The target was a group II intron maturase-specific domain-containing protein from Gammaproteobacteria, possibly just one domain of it: MSFTPAVSKAAQKAMRFKIRKLKIRMRTELNLIQLANWLNPIINGWLNYYGQFCRSELYKVFRQLNKALVRWARRKFKALSRHKTQASKLLQRIAKQHKGLFAHWRAGMTGVFAHWRAGMTGVFAHWRAGMTGVFA

The starting binder was a nanobody (VHH), numbered sequentially rather than by an antibody scheme: QVQLQESGGGLVQAGGSLRLSCAASGSITSNYYMGWYRQAPGKQRELVAHSDSGGSTVYADSVKGRFTISRDNAKNTVYLQMNSLKPEDTAVYYCNALNLSDDYDLADYWGQGTQVTVSS

Backbone model:
Amino acid sequence: MSFTPAVSKAAQKAMRFKIRKLKIRMRTELNLIQLANWLNPIINGWLNYYGQFCRSELYKVFRQLNKALVRWARRKFKALSRHKTQASKLLQRIAKQHKGLFAHWRAGMTGVFAHWRAGMTGVFAHWRAGMTGVFA
Amino acid sequence: QVQLQESGGGLVQAGGSLRLSCAASGSITSNYYMGWYRQAPGKQRELVAHSDSGGSTVYADSVKGRFTISRDNAKNTVYLQMNSLKPEDTAVYYCNALNLSDDYDLADYWGQGTQVTVSS
């Protein structure tokens, strides 16, 4: 199924809104595997439905999702609460070492501090080529 | 400290089965996640299956329906039953234990790996 640019933008907005409504940061009673089990069905649904047609919108959505995971870690662990860079580096290291834990990490969406090249449409063929190469 | 001892790898014909075992020594708590990754020559290490102590599991799509992870918490042992093996399953399989209940910087343990070779 093909999507127009307007449908792709609407899909991105809906996915971002869903992430906000999940209030991932607040679920500090969950461990990381429990968090993945809760979120992976949603992430897989988005990857399966939009993965071939809305790739640029998916990159933005999953980057927002990774930032929500960083905020969750900062709330869950007092040692990280005032250390945004340390929390992001922790999640980046876990994503590099455990790519299969979250569905979007397995697909190469592992950066949380990368300055993604926003506006670089259509350049997605090698977005999994090493974390630093993809997100630099 | 946690040490991981893998067993069960080997050579098997396509369509065959193998069962991998990984016993963890030391203190394993409900916060430890145990599972299996694999790495074929020239490829990145990829998830095969992972399990928490409560029985929740994650599988790679390429193995769903053929591989089953199970966990014996009393023995601190995780198993990977591999059925309907294919040549593309050939890889070094690594046991992993991940603990996120402490300092997240250093709570990641890996076995030495066991070779699984599936001949056509």

The site was largely helical, running across target Asn31 to Ile33 and Leu90 to Gly100. It offered nonpolar side chains, including Leu32, Ile33 and Ile94, alongside polar loop residues such as Asn31 and His98. The nanobody met it with all three CDR loops and part of its framework.

Nothing was measured in a lab, and every structure and outcome here was computed. Each design carried one substitution, chosen by a script, and was compared with the baseline, the best design up to that point.

The first design made the substitution Asp108→Ser in CDR3, where the aspartate only grazed target Gln97 and His98. It was predicted to bind worse and was set aside. The model could not place it with confidence, so its contacts were unknown. Serine may have been too short to reach these polar neighbors.

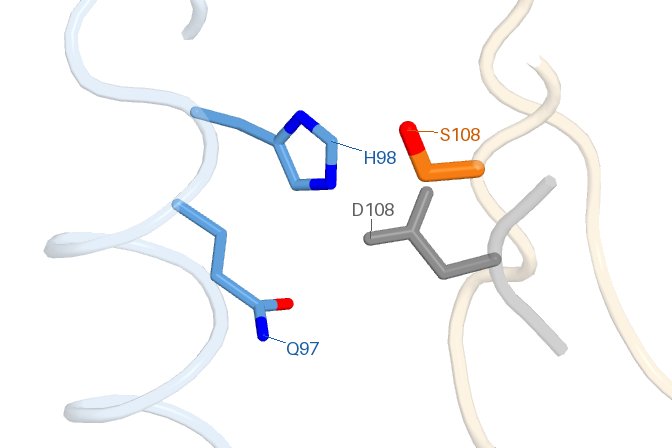
Asp108→Ser beside target Gln97 and His98, with the old side chain in gray, the new one in orange and target residues in blue. Only one of the repeated predictions is pictured each time, with dashes for its possible hydrogen bonds; the description keeps to bonds found in a majority of the models.

Val58→His changed a CDR2 residue that lay lightly against target Asn37 and Gly100. This was computed to be unfavorable, and valine stayed. No reliable complex emerged, and the valine's faint contacts did little to explain why, although a larger, polar ring may have fitted the space poorly.

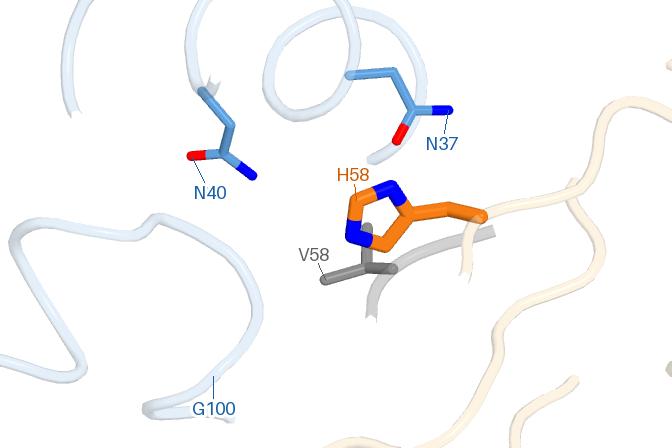
Val58→His with target Asn37, Asn40 and Gly100.

Also in CDR2, Ser56→Asn replaced a serine that just brushed target Asn37. The design was predicted to bind more tightly and became the baseline. The asparagine packed against target Gln34, which suggested that a longer polar side chain could reach a helix surface that serine could not.

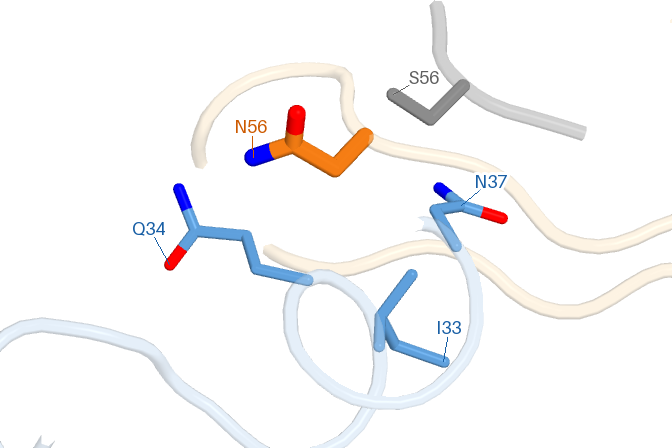
Ser56→Asn with target Ile33, Gln34 and Asn37.

Tyr33→Thr altered CDR1, where the tyrosine rested on target Asn31 and Ile33 and hydrogen-bonded to the backbone of target Leu32. By the model, this design was far less likely to bind, and it was dropped. Its position on the target was uncertain. Threonine kept a hydroxyl but presumably lacked both the reach for that backbone bond and the ring's broad packing surface.

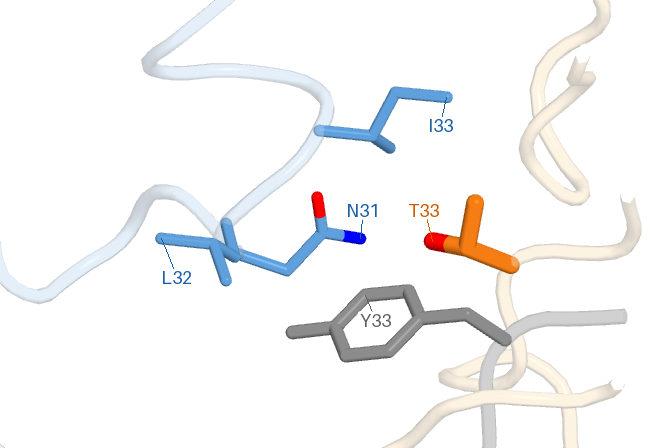
Tyr33→Thr with target Asn31, Leu32 and Ile33.

In CDR3, Asp103→Pro replaced a residue in marginal contact with target Ala79. Predicted binding was essentially unchanged, so the baseline kept its aspartate. The proline packed against target Ala79 and Leu80, but binder Leu106 lost its contact with target Ile94. A gain in one part of the loop may have been offset by the loss in another.

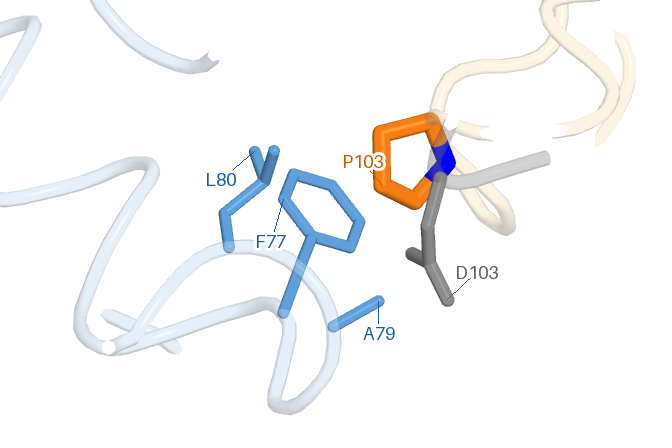
Asp103→Pro with target Phe77, Ala79 and Leu80.

Asp52→Asn changed a CDR2 aspartate that, in the baseline, both packed against target Asn31 and hydrogen-bonded to it. The substitution was computed to be strongly unfavorable and was not kept. The model gave no dependable arrangement of the two chains. Since asparagine is almost the same size, the likely cause was the loss of the charge, or the exchange of an accepting oxygen for a hydrogen-bond donor.

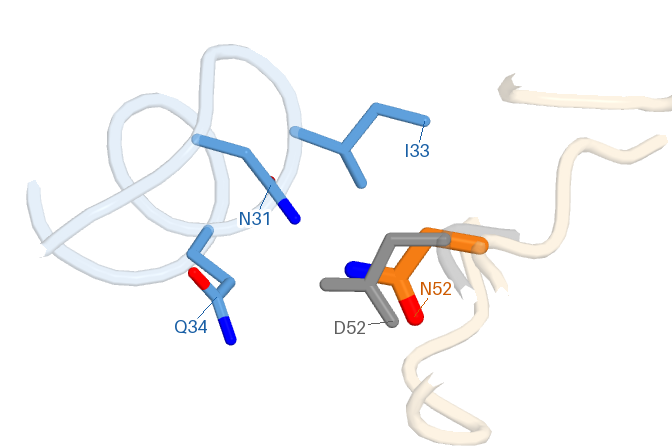
Asp52→Asn with target Asn31, Ile33 and Gln34.

Tyr33→Trp returned to the CDR1 tyrosine that lay on target Asn31 and Ile33 and bonded to the Leu32 backbone. The model predicted weaker binding, and tyrosine remained. This design could not be docked with confidence either. An aromatic ring alone seemed insufficient, perhaps because tryptophan is wider and has no hydroxyl at its tip.

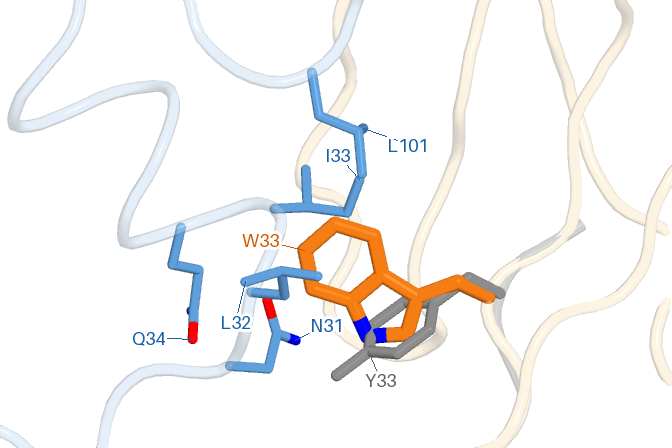
Tyr33→Trp, overlaid on the baseline pose, with target Asn31, Leu32, Ile33, Gln34 and Leu101.

Asp52→His put a ring in place of the carboxylate that hydrogen-bonded to target Asn31. This design was predicted to bind much worse and was discarded. Its placement was unresolved. Histidine, like asparagine, can form hydrogen bonds but carries no negative charge, so the two results together pointed to a need for the carboxylate itself.

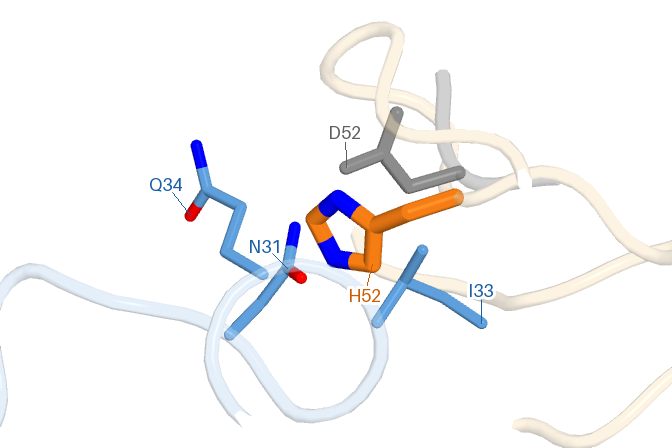
Asp52→His, overlaid on the baseline pose, with target Asn31, Ile33 and Gln34.

Leu100→Ile reshaped a CDR3 side chain that sat against target Phe77 and Ile94. The substitution was computed to be favorable and joined Asn56 in the baseline. Isoleucine touched the same residues, so the contacts did not explain the gain. Its branching closer to the backbone may have steadied the loop or fitted this hydrophobic patch more closely.

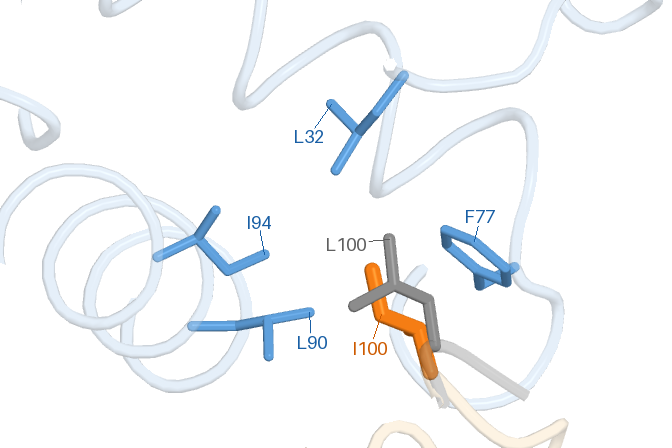
Leu100→Ile with target Leu32, Phe77, Leu90 and Ile94.

Asp108→Leu revisited the CDR3 aspartate, which by now formed a hydrogen bond with target His98. Much weaker binding was predicted, and the baseline stood. No trustworthy pose was found. Leucine is close to aspartate in shape but its side chain cannot hydrogen-bond, so it probably left the histidine short of a polar partner.

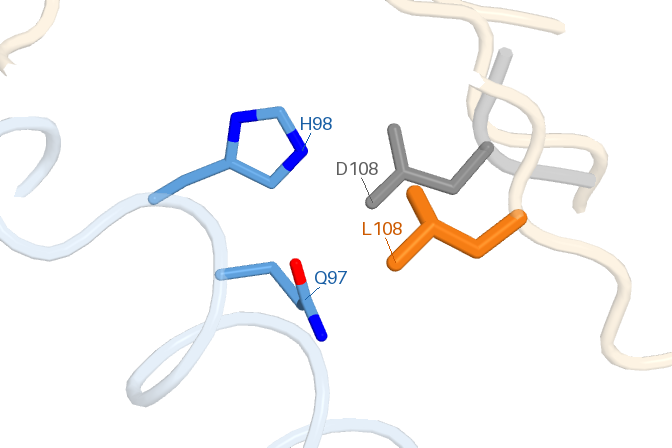
Asp108→Leu with target Gln97 and His98.

Leu98→Phe changed a CDR3 leucine that packed against target His98. The design was far more likely to bind, by the model, and became the new baseline. Phenylalanine kept the His98 contact and also reached target Leu32 and Leu101, although binder Leu106 lost its packing on target Leu90. The larger, flat ring probably filled a hydrophobic space between the two stretches of the site, burying surface that leucine had left uncovered.

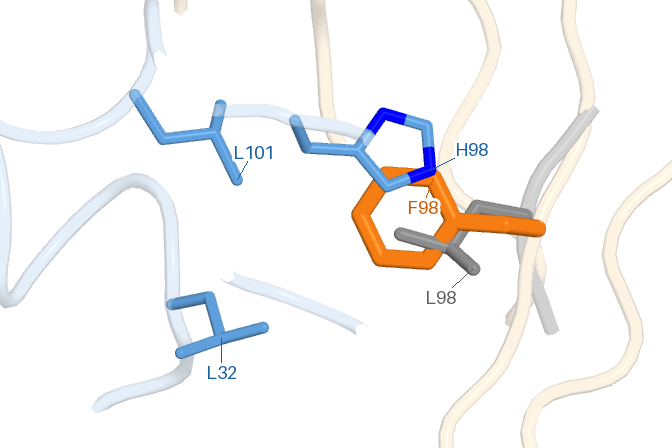
Leu98→Phe with target Leu32, His98 and Leu101.

Ile100→Ala shortened the CDR3 residue that now lay against target Leu32, Phe77 and Ile94. This was computed to be highly unfavorable, and isoleucine was retained. The model no longer settled on a clear binding mode. A lone methyl group probably could not fill the patch that leucine and isoleucine had both occupied.

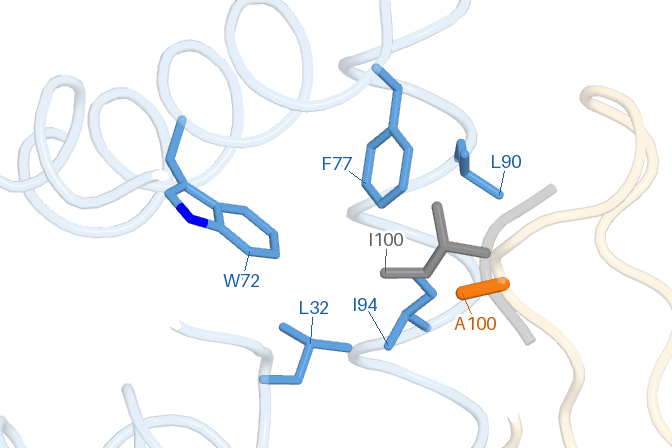
Ile100→Ala, overlaid on the baseline pose, with target Leu32, Trp72, Phe77, Leu90 and Ile94.

At the base of CDR3, Asn96→Leu replaced an asparagine that hardly met target His98. The design was predicted to bind far more weakly and was not carried forward. Leucine did pack against His98, but binder Asp108 lost its hydrogen bond to that histidine, and binder Asp52 lost its packing on target Asn31. The new contact seemed to have disturbed more valuable ones, perhaps because the asparagine had helped hold the loop in place.

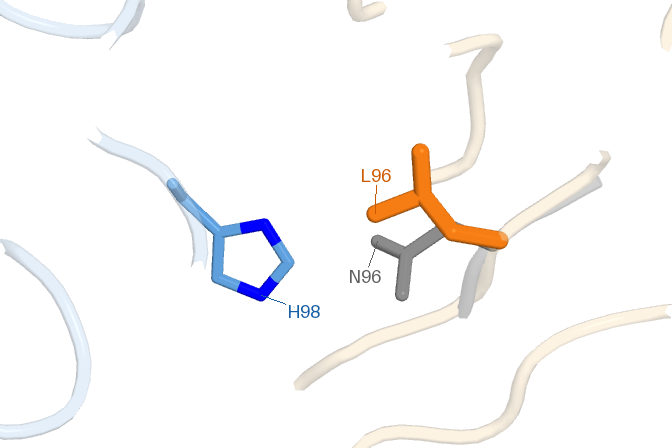
Asn96→Leu with target His98.

Tyr33→Met put a flexible chain in place of the CDR1 ring, which now packed against target Asn31, Leu32 and Ile33 and still bonded to the Leu32 backbone. By the model it was less likely to bind, so tyrosine stayed. Methionine retained only the contact with target Ile33, which binder His50 now also touched. Together with threonine and tryptophan, this suggested that the position needed both a ring and a hydroxyl at its far end.

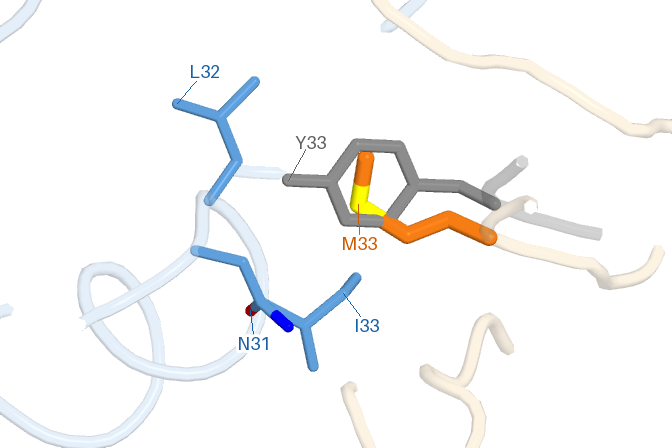
Tyr33→Met with target Asn31, Leu32 and Ile33.

Asp108→Asn removed the charge from the CDR3 residue that hydrogen-bonded to target His98. The effect was computed to be about neutral, and the baseline was left as it was. Asparagine hydrogen-bonded to both target Gln97 and His98, while binder Trp110 lost its packing on His98. Taken with serine and leucine, this implied that a polar group with enough reach mattered here more than charge, in contrast to binder position 52.

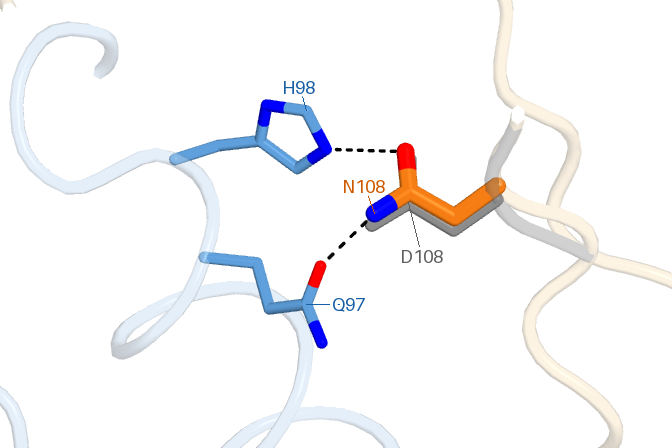
Asp108→Asn with target Gln97 and His98.

The best design combined Ser56→Asn, Leu100→Ile and Leu98→Phe. Its interface was modelled with confidence, and it was predicted to bind far better than the starting nanobody: QVQLQESGGGLVQAGGSLRLSCAASGSITSNYYMGWYRQAPGKQRELVAHSDSGGNTVYADSVKGRFTISRDNAKNTVYLQMNSLKPEDTAVYYCNAFNISDDYDLADYWGQGTQVTVSS

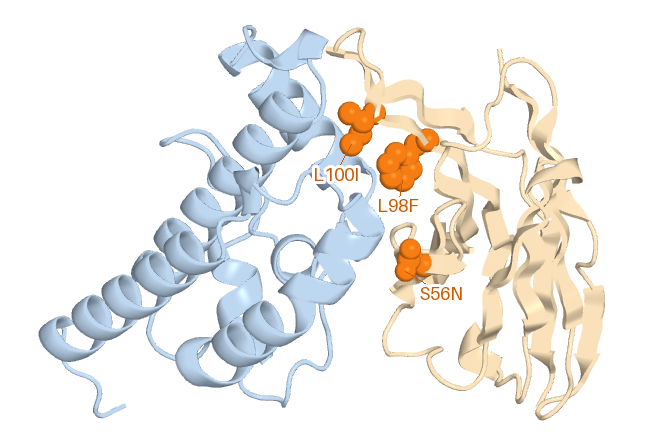
The whole final complex, with the target in pale blue, the binder in pale orange and the side chains that differ from the start as orange spheres.

For this target, the predictions favored a well-filled hydrophobic center supplied by CDR3. That meant an aromatic ring at binder position 98, against target Leu32, His98 and Leu101, and a bulky branched side chain at position 100, preferably isoleucine, against target Leu32, Phe77 and Ile94.

Around that center, they favored specific polar partners: binder Tyr33 for the backbone of target Leu32, Asp52 for target Asn31, Asn56 beside target Gln34, and aspartate or asparagine at position 108 for target His98. In the final model, binder Tyr37 and Trp110 also met His98, Tyr104 contacted target Ala79, Leu80 and His83, and Leu106 lay on target Arg93, Ile94 and Gln97, though none of these binder residues was varied.

The predictions argued against replacing binder Tyr33 or Asp52, even with close relatives, and against shrinking position 100. They also disfavored serine or leucine at 108, histidine at 58 and leucine at 96. A new contact was not enough by itself, since some came with the loss of others and no predicted gain in binding.